The target was the CS domain of the co-chaperone protein daf-41 from Caenorhabditis elegans.

Target sequence: AKQPTVLWAQRESLVYLTIEVDEAKIEELKGEGNKLHFQGSSKTDKYEATLEFFDEIDPASVKHTGSSTRVVEITVQKKTPAWWPRLL

Starting minibinder sequence: GSHYTRPPIAADILEEGSRATVNLFDAKTRMWREITGIVRIDEDGNPRVIVIDDDGDKLIVHHNRVQ

Modelled complex:
């Protein structure tokens, strides 16, 4: 499986993730502690990523909010609101 | 309120203190709009764009790619 490129943005309480997988079929999207596990596939490739975030998240908050032909958009709530200096 | 989508790439010069645009979707109008923020470069050379959205809330768009 390939590792996808991930872009991110944040608010004090929320992380936005943009995972670059063309026309993605999401097969797994699960949070735990400070981690998010993603599995998905394009027409030609399988992708997998385990993101170990800077701080803890609320695993129940992980949400697939949208997609385009090129990306999957995801949000996740931070367990403790704070500005993160880096994603991982 | 508005919500973030991916940042503009390649067209902007991301230098400390310059201006850059991001795209926001305004759910009330159902339209995309561009909004301008200020570029800051961290100690590792990674750019970020600091934006104040329509509600007055801060959003930070990070332009470094993460593996």
């Amino acid at each position: 499986a390939k590792q996808p490129t991930v872009l991110w943005a944040q608010r004090e309480s929320l992380v936005y993730l943009t995972i670059e997988v063309d026309e993605a079929k999401i097969e797994e999207l699960k949070g735990e502690g400070n981690k998010l596990h993603f599995q998905g596939s394009s027409k030609t490739d399988k992708y997998e990523a385990t993101l170990e975030f800077f701080d803890e998240i609320d695993p129940a908050s992980v949400k697939h909010t949208g997609s385009s032909t090129r990306v999957v958009e995801i949000t996740v709530q931070k367990k403790t609101p704070a500005w993160w200096p880096r994603l991982l | 309120g508005s919500h973030y989508t991916r940042p503009p790439i390649a067209a902007d010069i991301l230098e400390e203190g310059s201006r850059a645009t991001v795209n926001l979707f305004d759910a009330k109008t159902r339209m995309w709009r561009e909004i301008t923020g200020i570029v800051r470069i961290d100690e590792d050379g990674n750019p970020r764009v600091i934006v104040i959205d329509d509600d007055g809330d801060k959003l930070i768009v990070h332009h470094n790619r993460v593996q």

All structures and effects on binding were predicted computationally rather than measured.

The first variant, R65N, replaced a binder loop arginine that lay against target Thr5 and Leu7 and formed a salt bridge with Glu20. The starting sequence was predicted to be the better binder and remained the working design. In a shifted pose, Asn65 retained only the contact with Thr5, while binder Arg6 took over Glu20. The short, neutral amide probably lacked the reach and charge to stand in for arginine.

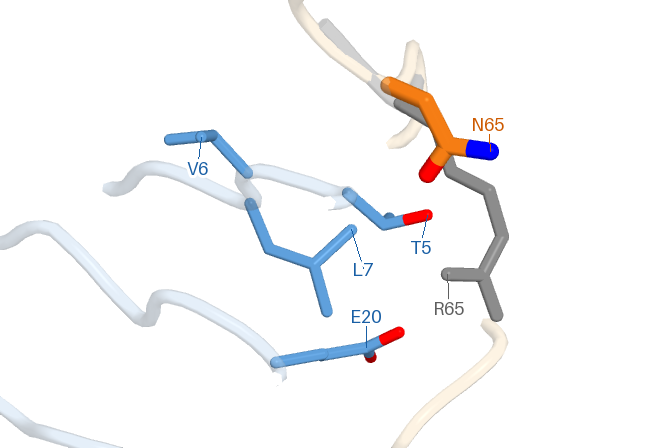
R65N beside target Thr5, Val6, Leu7 and Glu20, with the old side chain gray, the new one orange and target residues blue. Throughout, dashed lines are the polar contacts of just the one model drawn; the description keeps to bonds found in a majority of the models.

The next variant combined E34R in strand 2 with D57E in strand 4. Binder Glu34 had no persistent target contact, and Asp57 only grazed target Arg11. Modelled in the complex, this variant appeared a far stronger binder and became the working design. Arg34 found no steady partner, but Glu57 formed a salt bridge with Arg11, plausibly helped by its extra methylene. The pose also shifted, pairing binder Arg6 with target Glu73 and giving binder Tyr4 a backbone hydrogen bond to target Tyr16. Neither substitution was tried alone, so the credit could not be divided.

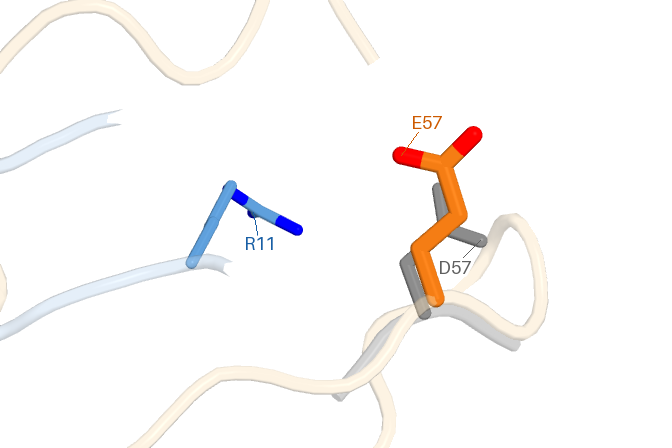
D57E beside target Arg11.

F25L altered a strand 1 residue that had no lasting contact with the target. The variant was predicted to come out far behind the working design. Leu25 settled against target Glu73, while binder Arg6 lost its salt bridge to that residue and binder Tyr4 its bond to target Tyr16. Giving a carboxylate a nonpolar neighbour in place of a charged partner may have been a poor exchange.

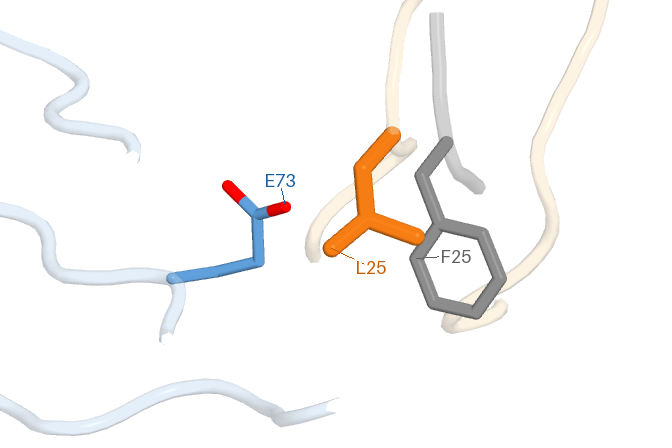
F25L near target Glu73, with the old binder laid onto the new pose.

N64M and Q67L were introduced together in the binder's C-terminal loop, where Asn64 brushed target Val6, Leu7 and Trp8, and Gln67 hydrogen-bonded to target Thr5. The model suggested that the pair left affinity far lower than before. Met64 stayed peripheral, and Leu67 rested against target Gln3, Val6 and Leu51. The pose shifted, breaking the links from binder Tyr4 and Arg6 to target Tyr16 and Glu73. The added packing apparently did not repay the lost polar interactions.

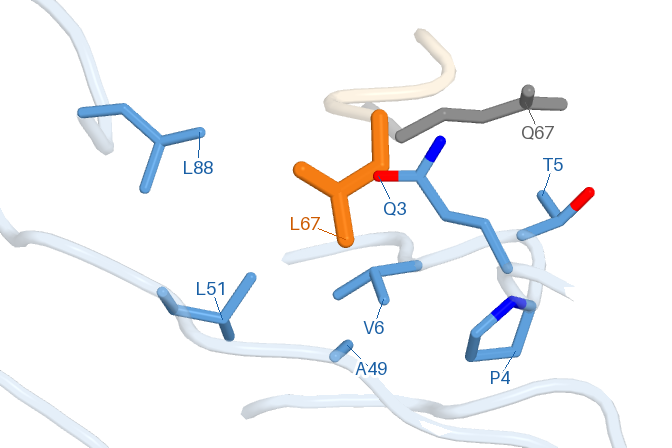
Q67L among target Gln3, Thr5, Val6 and Leu51.

P8D replaced a binder loop proline that sat against target Ala9 and Tyr16. Predicted target engagement was comparable to that of the working design, which was retained. Asp8 made no stable contact, but binder Pro7 now met Ala9 and binder Leu59 met Tyr16, perhaps compensating. The salt bridge from binder Arg65 to target Glu20 also disappeared without evident net cost.

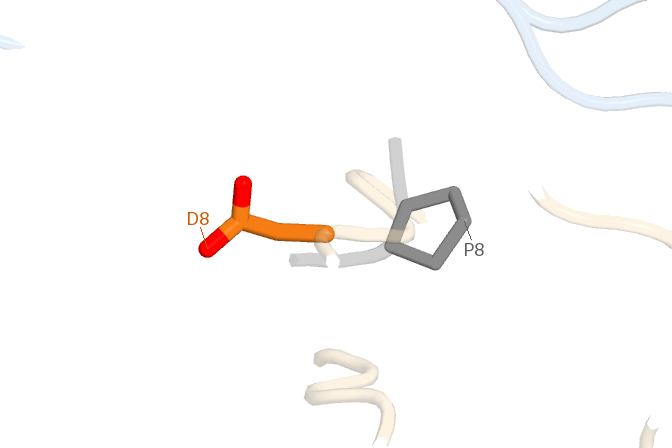
P8D, with the old binder laid onto the new pose and no target residue close enough to draw.

R65Y returned to the arginine that spanned target Thr5, Leu7 and Glu20. The working design was predicted to remain the better binder by a wide margin. Tyr65 preserved the packing against Thr5 and Leu7 but not the salt bridge, and the binder's N-terminal contacts rearranged. Together with R65N, this suggested a preference for positive charge here, although P8D indicated that the bridge alone was not the whole explanation.

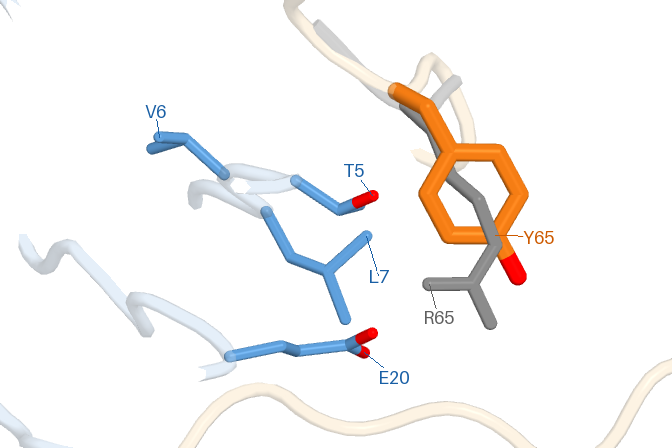
R65Y beside target Thr5, Val6, Leu7 and Glu20.

N64M was then paired with V66I. Binder Asn64 skimmed target Val6, Leu7 and Trp8, while Val66 shared a backbone hydrogen bond with Val6 and leaned on target Leu87 and Leu88. In the modelled complex, the variant seemed a weaker binder. Ile66 kept those interactions and added packing against Val6, and Met64 remained marginal. However, the intervening Arg65 lost its hold on target Leu7 and Glu20, suggesting that one or both of its larger neighbours had displaced it.

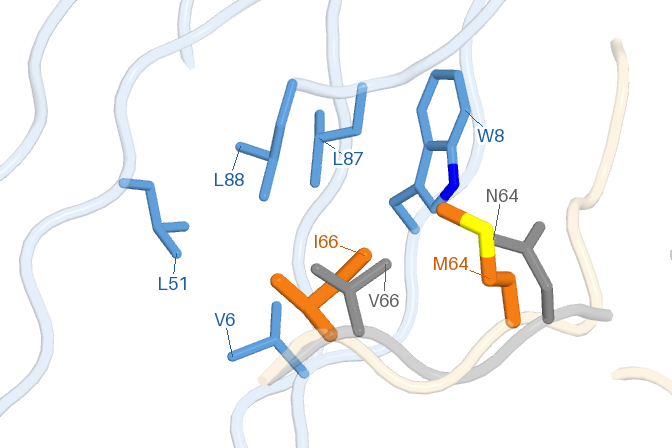
V66I and N64M near target Val6, Trp8, Leu51, Leu87 and Leu88.

H63I changed a binder loop histidine without a consistent target partner. The variant was expected to fall behind the working design, though with some doubt. Ile63 scarcely reached target Leu7, and a shift in pose separated binder Arg6 from target Glu73. The new hydrophobic side chain seemingly buried too little surface to offset the rearrangement.

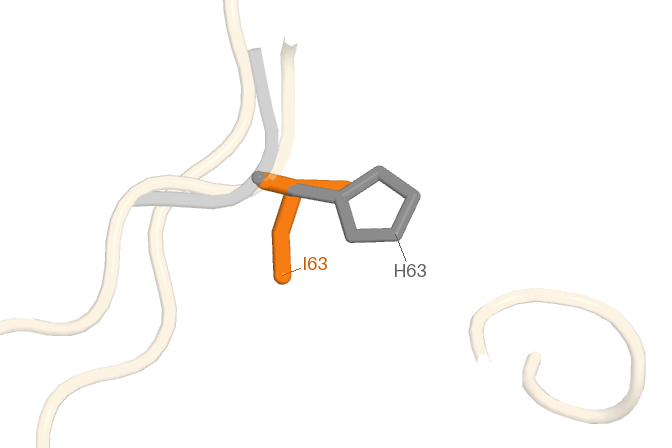
H63I, with no target residue close enough to draw.

L59M lengthened a strand 4 side chain that lay along target Arg11. The model indicated lower affinity than before. Met59 contacted both Arg11 and target Tyr16, while binder Arg65 came away from target Leu7. The contacts did not readily explain the decline, although a flexible methionine generally costs more to immobilize than a leucine.

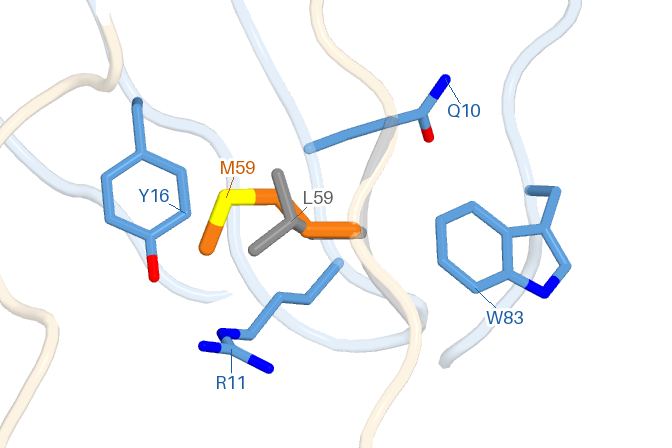
L59M among target Gln10, Arg11, Tyr16 and Trp83.

Another variant joined T5I to R65Y. Binder Thr5 had made a backbone hydrogen bond to target Thr65, and binder Arg65 had engaged target Thr5, Leu7 and Glu20. Predicted engagement was greatly reduced relative to the working design. In the altered pose, Ile5 moved onto target Ala9 and Tyr16, with a backbone bond to Thr18, and Tyr65 again lacked the salt bridge. Because R65Y alone had carried a large penalty, the contribution of T5I was unresolved.

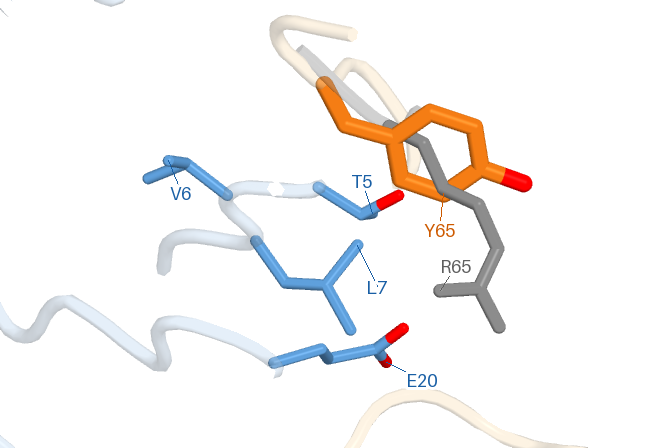
R65Y in the variant with T5I, beside target Thr5, Val6, Leu7 and Glu20.

R6K exchanged the binder loop arginine that rested on target Glu73 and formed a salt bridge with it. The variant was predicted to match the working design as a binder, and Arg6 was kept. Lys6 reproduced both interactions, suggesting that either long, positively charged side chain could serve.

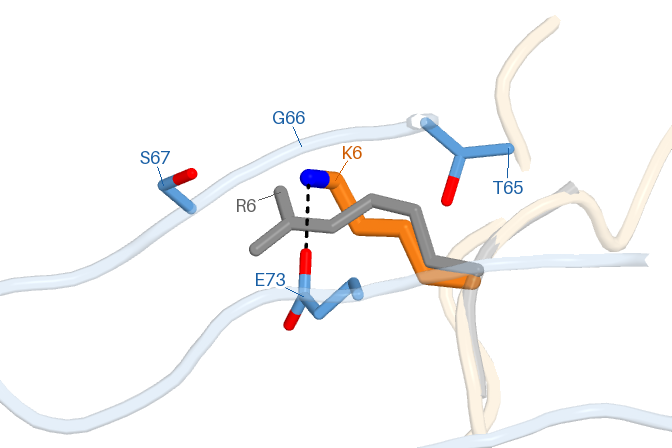
R6K near target Thr65, Gly66, Ser67 and Glu73.

P7I replaced the adjacent proline, which touched target Tyr16 and Glu73. Modelled with the target, the variant appeared a stronger binder, and the substitution was carried forward. Ile7 stayed against Tyr16. Binder Pro8 withdrew from target Ala9 and Tyr16, while binder Ile9 gained contact with target Leu7 and Trp8, and binder Arg6 with target Gly66. Removing the proline ring may have freed the loop to fit this largely nonpolar surface.

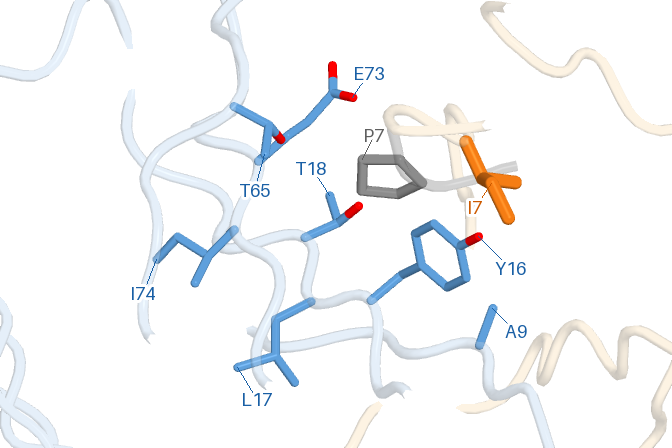
P7I among target Ala9, Tyr16, Thr18 and Glu73.

T5A and I7A together trimmed the binder residues that had contacted target Thr65 and Tyr16, respectively. This variant was expected to trail the new working design by a long way. Both alanines made only glancing contacts, binder Tyr4 lost its bond to Tyr16, and binder Arg6 left target Thr65 and Gly66. The smaller side chains probably let the loop slip, though their separate effects could not be distinguished here.

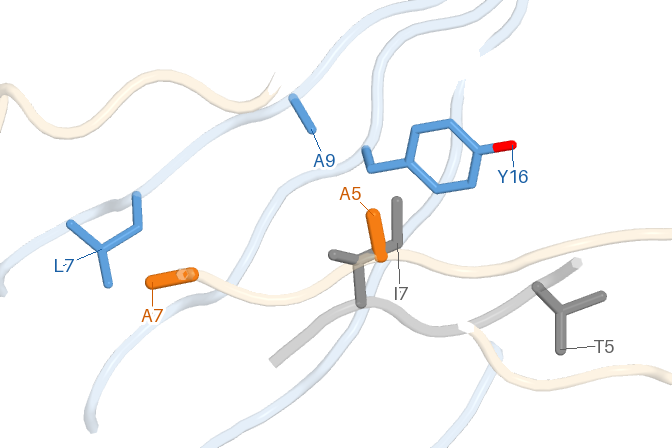
T5A and I7A near target Leu7, Ala9 and Tyr16, with the old binder laid onto the new pose.

K58M removed the charge from a strand 4 residue lying against target Trp83. The model suggested that affinity stayed where it was, and Lys58 was retained. Met58 met the same indole ring, implying that this contact relied more on the aliphatic stem of lysine than on its amino group.

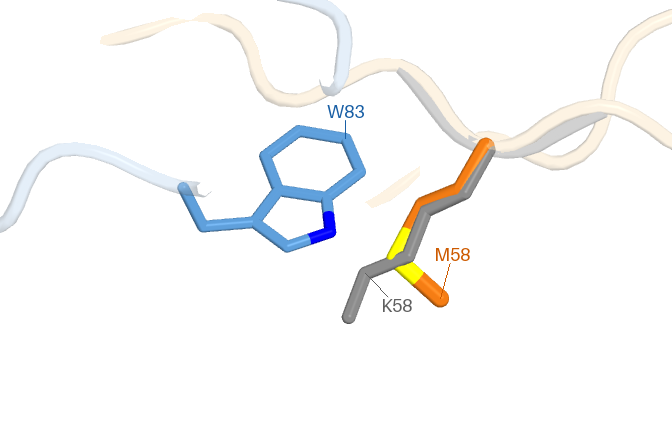
K58M beside target Trp83.

T5A was next combined with K58P, altering the binder's partners for target Thr65 and Trp83. Computed engagement was much poorer than that of the working design. Pro58 still touched Trp83 and gained a backbone hydrogen bond to target Arg11, whereas Ala5 lost the bond to Thr65 and its loop again rearranged. Proline often strains a strand, but either substitution could have been responsible.

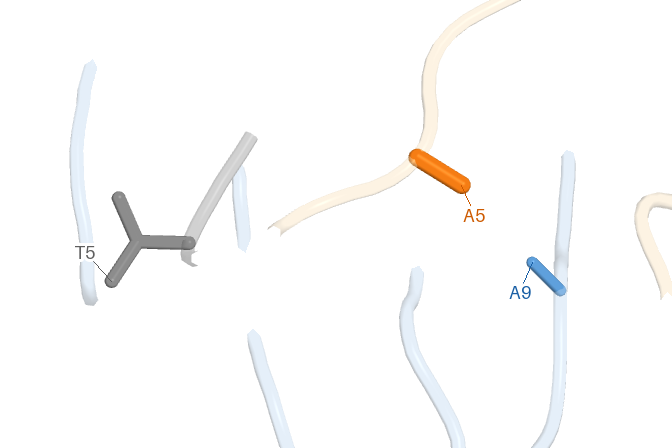
T5A in the variant with K58P, near target Ala9, with the old binder laid onto the new pose.

T5A was also examined alone, replacing only the threonine whose backbone bonded to target Thr65. The working design was predicted to be much the better binder. Ala5 hovered at the edge of contact without that bond, binder Arg6 left target Thr65 and Gly66, and binder Ile7 left target Tyr16. Since alanine offers the same backbone groups, the threonine side chain probably helped shape the loop. This effect could by itself account for both double variants containing T5A.

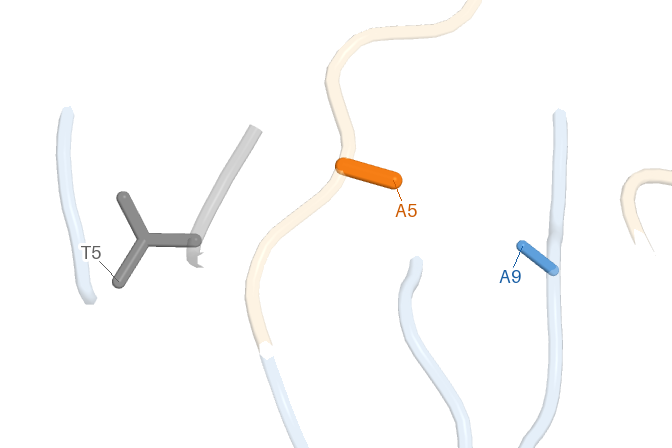
T5A near target Ala9, with the old binder laid onto the new pose.

H62Y changed a strand 4 histidine that paired through its backbone with target Trp8, lay against that residue and hydrogen-bonded to target Gln10. In the modelled complex, the variant seemed a stronger binder, and it became the working design. Tyr62 preserved all these interactions and also reached target Ala9. The larger ring probably extended the packing without sacrificing hydrogen bonding.

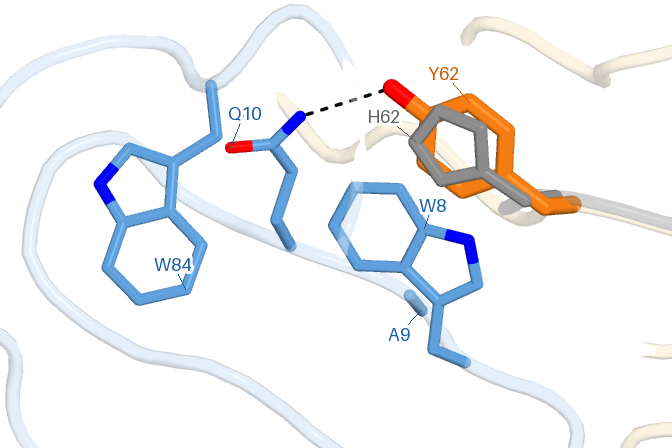
H62Y among target Trp8, Ala9, Gln10 and Trp84.

The best design overall carried P7I, E34R, D57E and H62Y. Its interface was modelled with confidence, and it was predicted to bind far better than the starting sequence.

Final sequence: GSHYTRIPIAADILEEGSRATVNLFDAKTRMWRRITGIVRIDEDGNPRVIVIDDDGEKLIVYHNRVQ

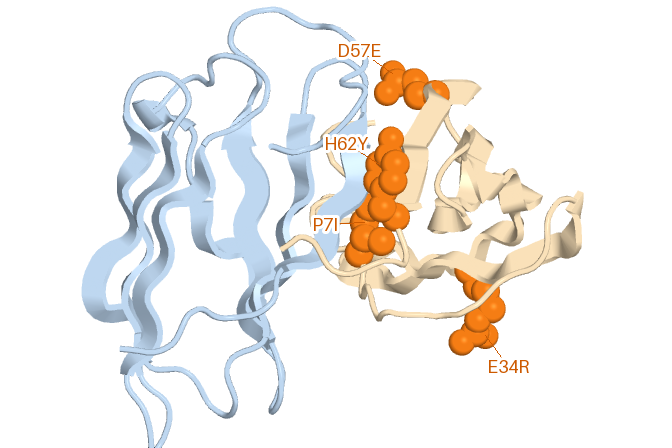
The whole final complex, with the target pale blue, the binder pale orange and the side chains that differ from the start as orange spheres.

Taken together, the predictions favored a binder whose backbone paired, through Ile60, Tyr62 and Val66, with target Gln10, Trp8 and Val6. Along this stretch of the binder they preferred tyrosine to histidine at 62, leucine to methionine at 59, and arginine at 65, facing target Leu7 and Glu20. Lysine and methionine served equally at 58, against target Trp83. Target Arg11 was met by acidic residues at binder positions 53 and 57, although glutamate at 57 was introduced only together with Arg34.

In the binder's N-terminal loop, the predictions favored threonine at 5, a long positive side chain at 6 for target Glu73, and isoleucine at 7 against target Tyr16, with binder Ile9 covering target Leu7 to Ala9. They disfavored alanine at binder position 5, the neutral replacements tried at 65, leucine at 25, and the paired hydrophobic substitutions at 64 with 66 or 67. Extra nonpolar contact was generally not predicted to help when it came at the expense of the polar interactions at either end of the binder.